A tyrosine, the only aromatic residue at the site, stood out on a helical face of small side chains, leucines and charged groups. That face belonged to the target, a DNA binding HTH domain-containing protein from an Acidobacteriota bacterium, and the sequence used may be just one domain of it.

Target sequence: MSKATSEVRLKDDTTADLRSRVRAYERGLILAALESTGGNQRRAAARLGLLATTFHEKLKRYGIRPKASADGDEADGAE

Starting minibinder, 84 residues: SDADLAAMSVPAVVAALERMIRRLRRRRGAGSISDEDLYAMGLFAIEHGRRHPDSAALRRELRAYIDVLESLGRPPVAARLRAQ

Folding the sequences together gives this model.
């Protein structure tokens, strides 16, 4: 199977997989940057070379909220 | 993109994986992290490891991350990452 029709299948699978991979890569990069700074958004943005506002917009776009407050560098939270 | 993937140092990616493993081991923290987020982070780390094949620390932490996903209730995510 693996090799007689692989070009045709690769095109179909690659197109859908590529979109999914691009989304996943950017999401994963943002998450890794946040984790590497303990949830500090400004430091994460700086680590990626992004303006803080740009980084924040990407968080919103992906629904990534490092808002488990309990995680927070704010720590003064509503708990 | 490839440029963004190259932006983080290997130690930073290792630290991110270590922190996420600790969050997954905490019962409350594990529930707040979606399968999509866990997959995305793993996929990024796999690709980063391909660009840094000589980092034993990165390989080790990535293996630990996938193993934790499998053992702590996210086997489909672990399987997707292993297929990469």
């Amino acid at each position: 199977m693996s090799k007689a029709t692989s070009e045709v299948r690769l095109k179909d699978d690659t197109t859908a997989d590529l979109r999914s991979r691009v989304r996943a890569y950017e999401r994963g990069l943002i998450l890794a940057a946040l984790e590497s700074t303990g949830g500090n958004q400004r430091r994460a943005a700086a680590r990626l070379g992004l303006l803080a506002t740009t980084f924040h917009e990407k968080l919103k776009r992906y629904g990534i909220r490092p808002k488990a407050s309990a995680d927070g560098d704010e720590a003064d939270g509503a708990e | 993109s490839d440029a963004d993937l190259a932006a983080m140092s290997v130690p930073a990616v290792v630290a991110a994986l270590e922190r996420m493993i600790r969050r997954l081991r905490r019962r409350r923290g594990a529930g707040s992290i979606s399968d999509e987020d866990l997959y995305a982070m793993g996929l990024f780390a796999i690709e980063h490891g391909r660009r840094h094949p000589d980092s034993a620390a990165l390989r080790r932490e990535l293996r630990a991350y996938i193993d934790v996903l499998e053992s702590l209730g996210r086997p489909p995510v672990a399987a997707r990452l292993r297929a990469q």

All structures and outcomes here were computed by prediction, and none was measured in an assay. Each design made one or more swaps in the template, meaning the best binder up to that point.

## Design 1: Met8Val

Met8Val led to a large loss of predicted affinity. The binder's Met8, in a loop, had rested on a hydrophobic patch formed by the target's Leu29, Ala32, Ala33 and Leu48. The valine variant could not be placed reliably. Valine is shorter and branches next to the backbone, so it may have failed to reach the patch.

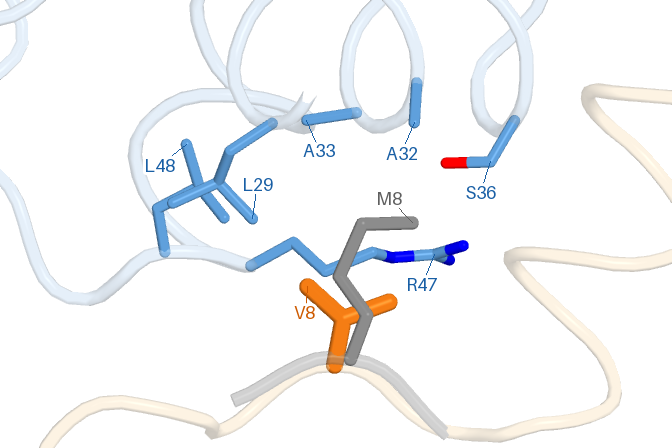
Met8Val laid onto the template's pose near target Leu29, Ala32, Ala33 and Leu48, with the old side chain gray, the new one orange and the target blue. Only one of the repeated predictions is pictured each time, with dashes for its possible hydrogen bonds; the text counts only contacts that most of the models share.

## Design 2: Ala12Asn/Ala16Gln/Arg19Pro/Ala40Gly

Between this variant and the template, the better predicted binder was by far the template. Binder Ala12 had grazed target Ser36 and Arg47, while Ala16 sat against Ala32, Glu35 and Ser36. Binder Arg19 had hydrogen-bonded to the backbone of target Glu35, and Ala40 lay on target Ala24 and Arg27. No dependable complex emerged. Proline and glycine both tend to destabilize helices, but no single swap could be blamed.

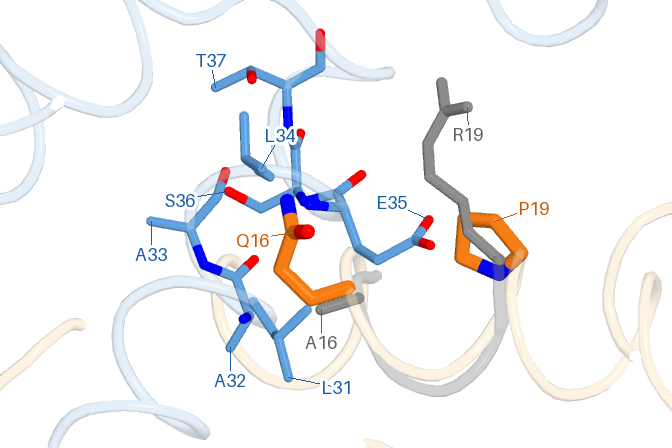
Ala16Gln and Arg19Pro on the template's pose, beside target Ala32, Glu35 and Ser36.

## Design 3: Ala16Leu/Arg23Met/Glu36Asp

In short, Ala16Leu/Arg23Met/Glu36Asp was predicted to be much worse, and its placement was uncertain. The binder's Arg23 had formed a salt bridge with target Glu35, which neutral methionine cannot do. Leucine added bulk where binder Ala16 had fitted closely, and aspartate shortened the side chain resting on target Arg27. Any of these could have contributed.

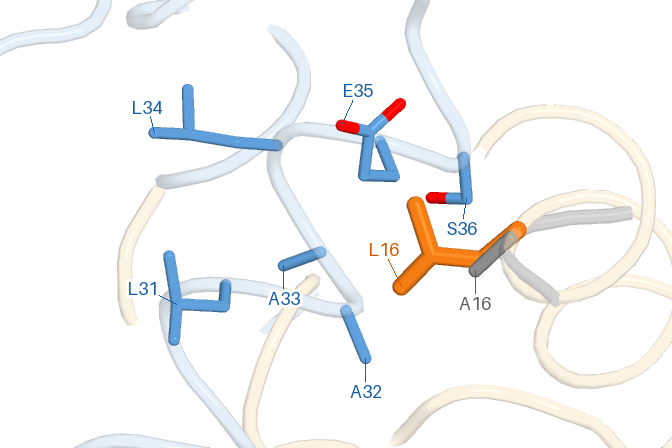
Ala16Leu on the template's pose, facing target Ala32, Glu35 and Ser36.

## Design 4: Met8Leu

Here Met8Leu raised predicted binding. Leucine kept methionine's contacts with target Leu29, Ala32, Ala33 and Leu48, and also met Arg47. It branches one carbon farther out than valine and is less flexible than methionine, which may have let it both reach and fill the patch. This design became the template.

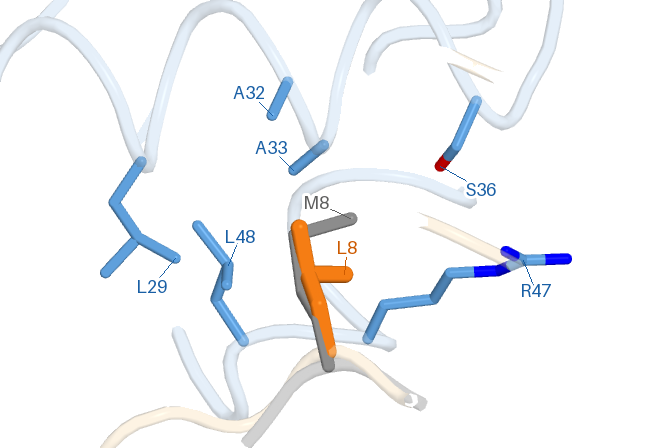
Met8Leu among target Leu29, Ala32, Ala33, Arg47 and Leu48.

## Design 5: Arg19Met/Met20Phe/Glu36Thr/Glu47Lys

Against the target, this form was predicted to perform far worse than the template, with no settled binding mode. In the binder's second helix, Arg19 and Met20 had both leaned on target Glu35. In its fourth, Glu36 had paired with target Arg27 and Glu47 had touched target Tyr25. Removing two charges and reversing a third may have spoiled the electrostatic match, though the larger ring at position 20 was another suspect.

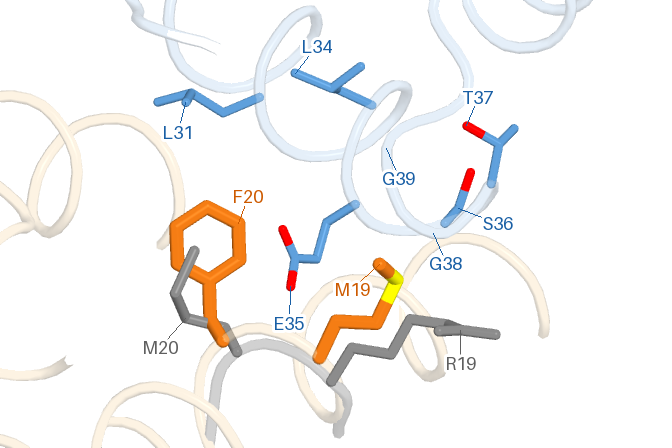
Arg19Met and Met20Phe on the template's pose, near target Leu31, Glu35 and Gly38.

## Design 6: Ala40Trp

Ala40Trp appeared highly detrimental to predicted binding. The binder's Ala40, in the fourth helix, had lain against target Arg27, and the tryptophan variant yielded no trustworthy complex. The two helices probably ran too close together there to admit so large a ring.

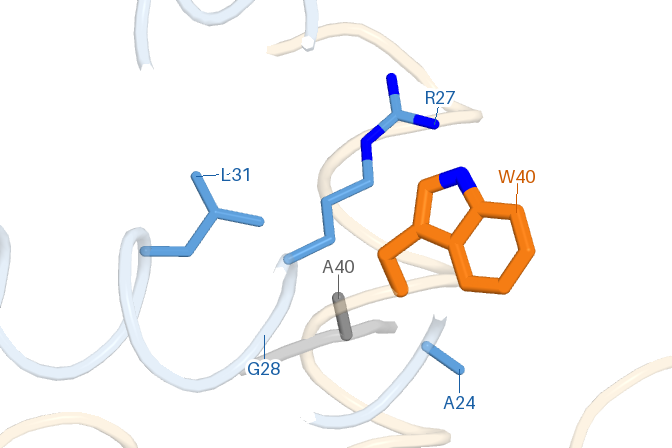
Ala40Trp with target Ala24, Arg27, Gly28 and Leu31.

## Design 7: Ala7Tyr/Ala16Ile/Asp37Glu

Ala7Tyr/Ala16Ile/Asp37Glu brought a steep fall in predicted affinity. Binder Ala7 had touched target Leu48, and Ala16 was still close against the target helix. Binder Asp37 had formed a salt bridge with target Arg27 while resting on Leu31. All three side chains grew, so crowding was plausible even with the acidic charge retained, but the complex was too uncertain to show where.

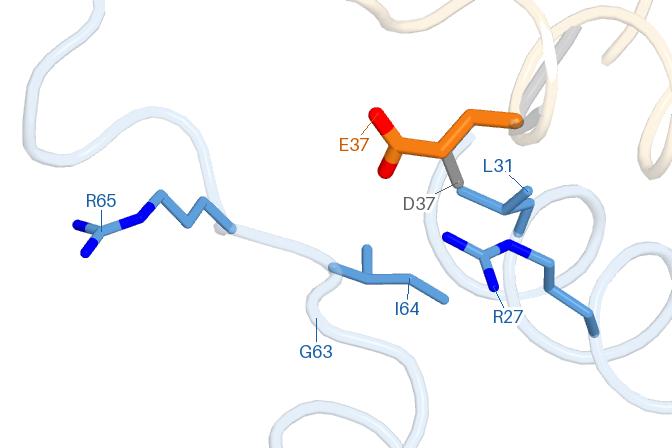
Asp37Glu on the template's pose, near target Arg27 and Leu31.

## Design 8: Ala7Leu/Arg19Tyr/Glu36His/Leu43Pro

Of this variant and the template, the prediction strongly preferred the template. The swaps altered the binder residues lying on target Leu48 (Ala7), Glu35 and Gly38 (Arg19), Arg27 (Glu36) and Ala24 (Leu43), and no convincing arrangement remained. Histidine gave up the negative charge facing Arg27, and proline may have distorted the fourth helix. Their separate effects were unknown.

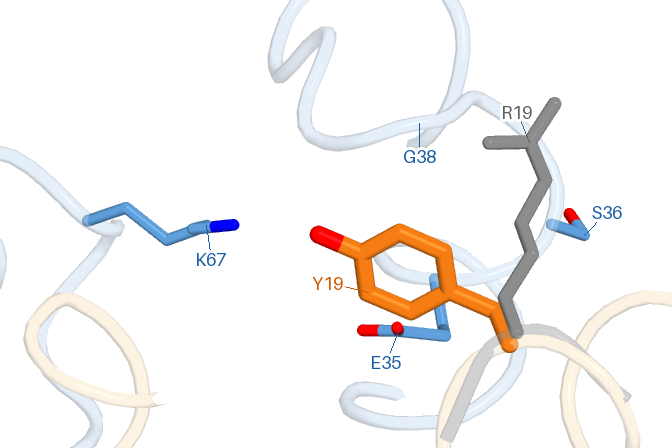
Arg19Tyr on the template's pose, beside target Glu35, Ser36 and Gly38.

## Design 9: Glu47Met

The predicted verdict on Glu47Met was much worse, with no reliable docking. In the template, binder Glu47 had only rested on target Tyr25, which methionine might also have done, so that contact did not explain the drop. However, Glu47 had formed a salt bridge with target Arg21 in the starting design, suggesting that its negative charge mattered.

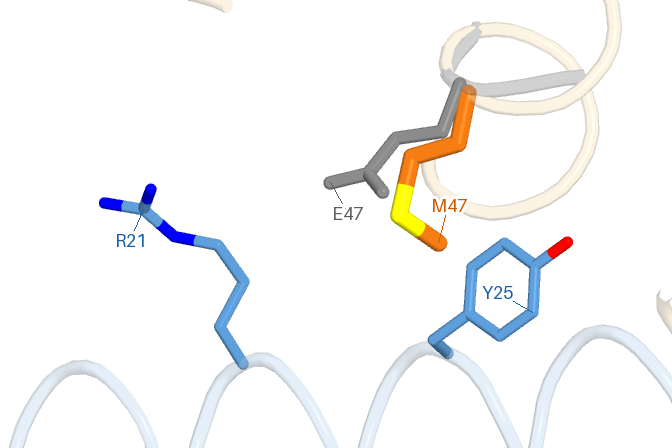
Glu47Met on the template's pose, next to target Arg21 and Tyr25.

## Design 10: Arg19His/Arg23Lys/Phe44Trp

Here Arg19His/Arg23Lys/Phe44Trp sharply lowered predicted binding and left the complex unresolved. The binder's Phe44 had covered target Tyr25, Gly28, Leu29 and Ala32, where glycine's lack of a side chain left room for a ring. Tryptophan may have been too wide for that hollow. The other swaps, which shortened both binder arginines facing target Glu35, could equally have been responsible.

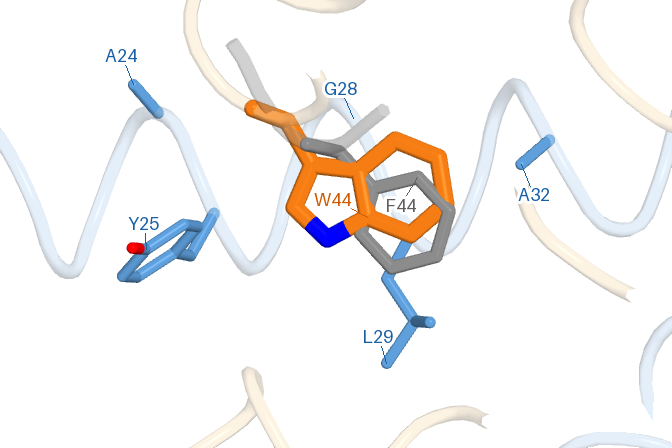
Phe44Trp with target Tyr25, Gly28, Leu29 and Ala32.

## Design 11: Met20Leu

The Met20Leu form performed worse than the template in the prediction. Binder Met20 had lain against target Glu35, whereas leucine only brushed it. Methionine's longer, unbranched chain probably reached the glutamate more easily, so the swap that suited position 8 did not transfer here.

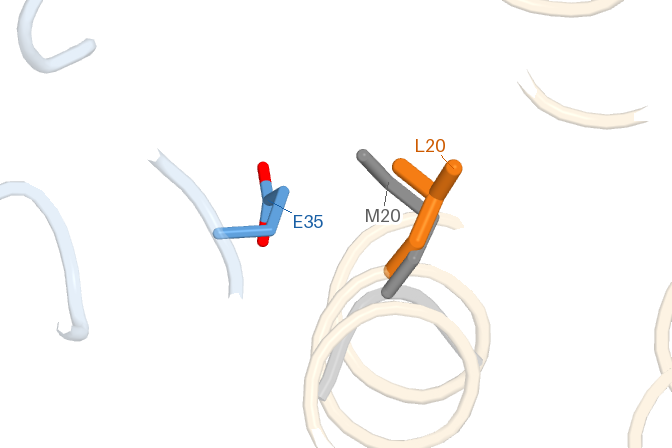
Met20Leu beside target Glu35.

## Design 12: Leu8Ser

Leu8Ser appeared very damaging to predicted binding, and the variant found no clear position on the target. Small, polar serine could hardly replace leucine's cover of target Leu29, Ala32, Ala33, Arg47 and Leu48. Together with the valine result, this suggested that binder position 8 needed both hydrophobicity and reach.

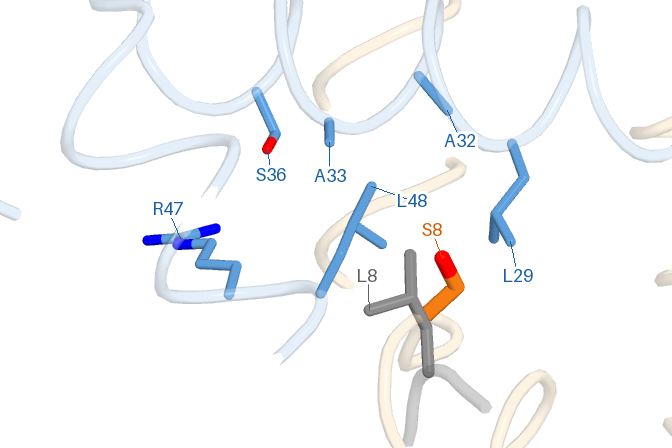
Leu8Ser with target Leu29, Ala32, Ala33, Arg47 and Leu48.

## Design 13: Ala6Gly/Glu36Ala/Phe44Tyr

Ala6Gly/Glu36Ala/Phe44Tyr gave a large loss of predicted affinity and no credible complex. Binder Ala6 had only skimmed target Tyr25, but replacing Glu36 removed a salt bridge to target Arg27. Tyrosine added a hydroxyl to the ring over target Gly28, possibly with no partner to bond to. The design did not separate these costs.

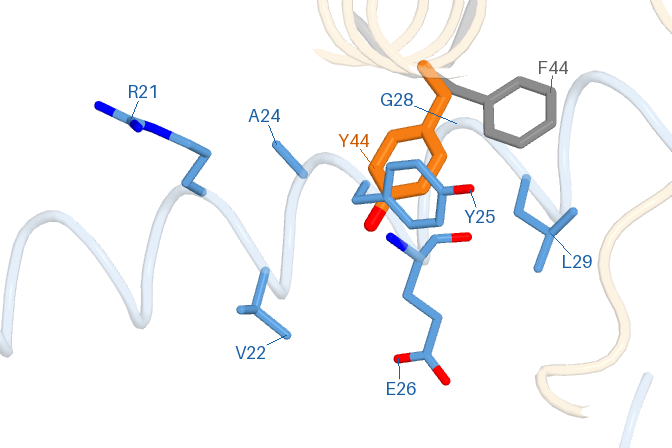
Phe44Tyr on the template's pose, near target Tyr25, Gly28 and Leu29.

## Design 14: Ala15Arg/Gly29Ala/Met41Leu/Pro76Ser

Between this variant and the template, the better predicted binder was the variant. Binder Arg15 reached target Ser36, where alanine had made no lasting contact. Binder Leu41 rested on target Ala32, whereas methionine had lain on Glu35, arguably a poorer match for a hydrophobic side chain. Binder positions 29 and 76 had no consistent target contact before or after. The gain could not be assigned to one swap, and all four entered the template.

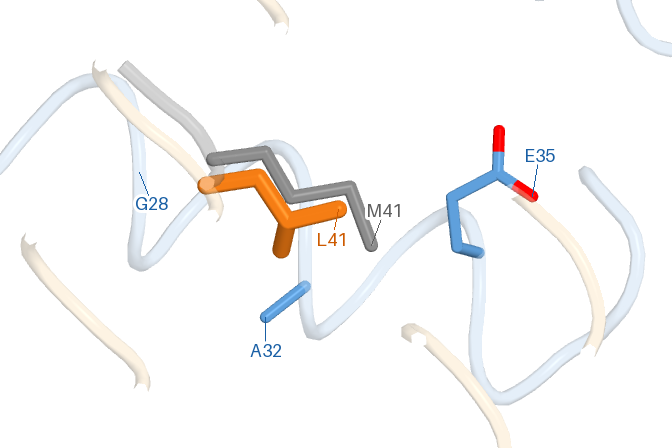
Met41Leu with target Gly28, Ala32 and Glu35.

## Design 15: Leu43Ile

In a word, Leu43Ile was predicted to be worse. The binder's leucine had sat on target Ala24, while isoleucine touched Tyr25 instead. The two are the same size, so moving the branch toward the backbone probably cost the fit over the small alanine.

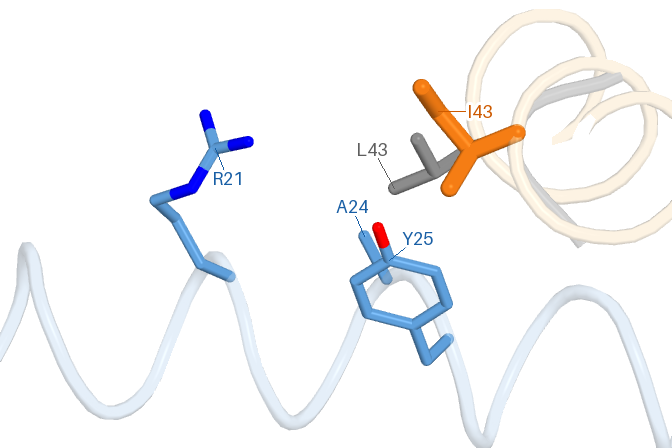
Leu43Ile near target Arg21, Ala24 and Tyr25.

## Design 16: Phe44Arg

Here Phe44Arg greatly lowered predicted binding, leaving no well-defined complex. It put a flexible, charged side chain where the binder's ring had covered target Tyr25, Gly28, Leu29 and Ala32. That largely nonpolar hollow probably offered nothing to offset burying a charge. Unlike the earlier swaps at this position, this one was made alone.

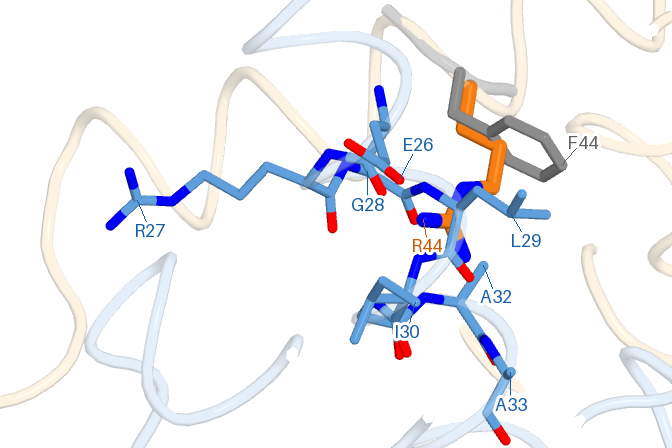
Phe44Arg on the template's pose, near target Gly28, Leu29 and Ala32.

## Design 17: Leu5Ser/Glu18Arg/Tyr39Phe

Against the target, the Leu5Ser/Glu18Arg/Tyr39Phe form was predicted to perform better than the template. Binder Ser5 gained a faint touch on target Tyr25, and Phe39 lost the tyrosine's faint touch on target Ala24. Binder position 18 had no persistent target contact in either form. These small shifts did not explain the gain, and the three swaps were kept together.

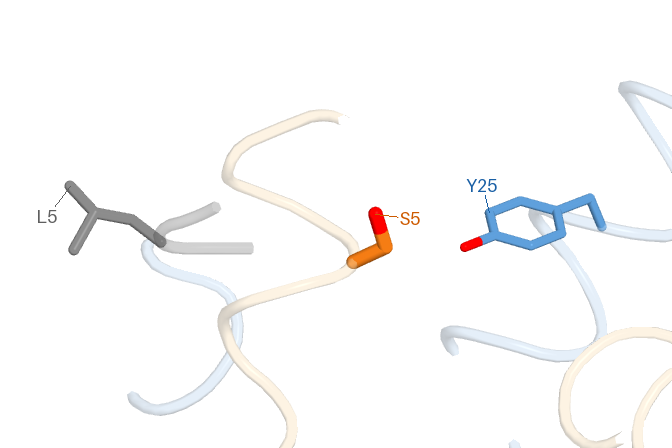
Leu5Ser near target Tyr25, with the earlier binder laid onto the variant's pose.

## The final design

Design 17 was the best overall, with a confidently modelled interface and far better predicted binding than the start. It carried Leu5Ser/Met8Leu/Ala15Arg/Glu18Arg/Gly29Ala/Tyr39Phe/Met41Leu/Pro76Ser.

Final sequence: SDADSAALSVPAVVRALRRMIRRLRRRRAAGSISDEDLFALGLFAIEHGRRHPDSAALRRELRAYIDVLESLGRPSVAARLRAQ

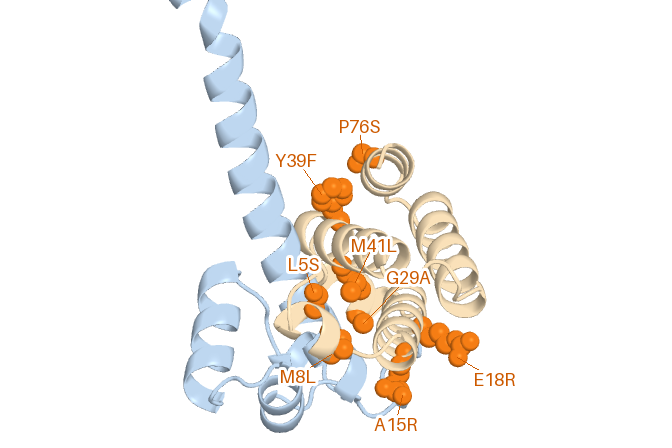
The whole final complex, with the target pale blue, the binder pale orange and the side chains that differ from the start as orange spheres.

## What the target wanted

The predictions favored a closely fitted hydrophobic center. Leucine did best at binder position 8, on the patch around target Leu29 and Leu48, and Phe44 filled the hollow over target Gly28, with Leu41 on nearby Ala32. Methionine beat leucine at binder position 20, and leucine beat isoleucine at 43. Small side chains seemed to suit binder positions 40 and 16, although 16 was only changed alongside other swaps.

Complementary charges surrounded that center. In the final model, binder Arg19 and Arg23 formed salt bridges with target Glu35 and hydrogen bonds to the backbone at Gly38, Ala68 and Ser69. Binder Glu36 and Asp37 paired with target Arg27, while Glu47 paired with target Arg21, which also hydrogen-bonded to binder Gln84. Of these charged positions, only 47 was tested alone.

The predictions argued most clearly against a short or polar residue at binder position 8, a large ring at 40, a positive charge at 44 and trading the acid at 47 for a hydrophobic residue. Prolines in the contacting helices and larger rings at 44 were also suspect, but appeared only in combinations.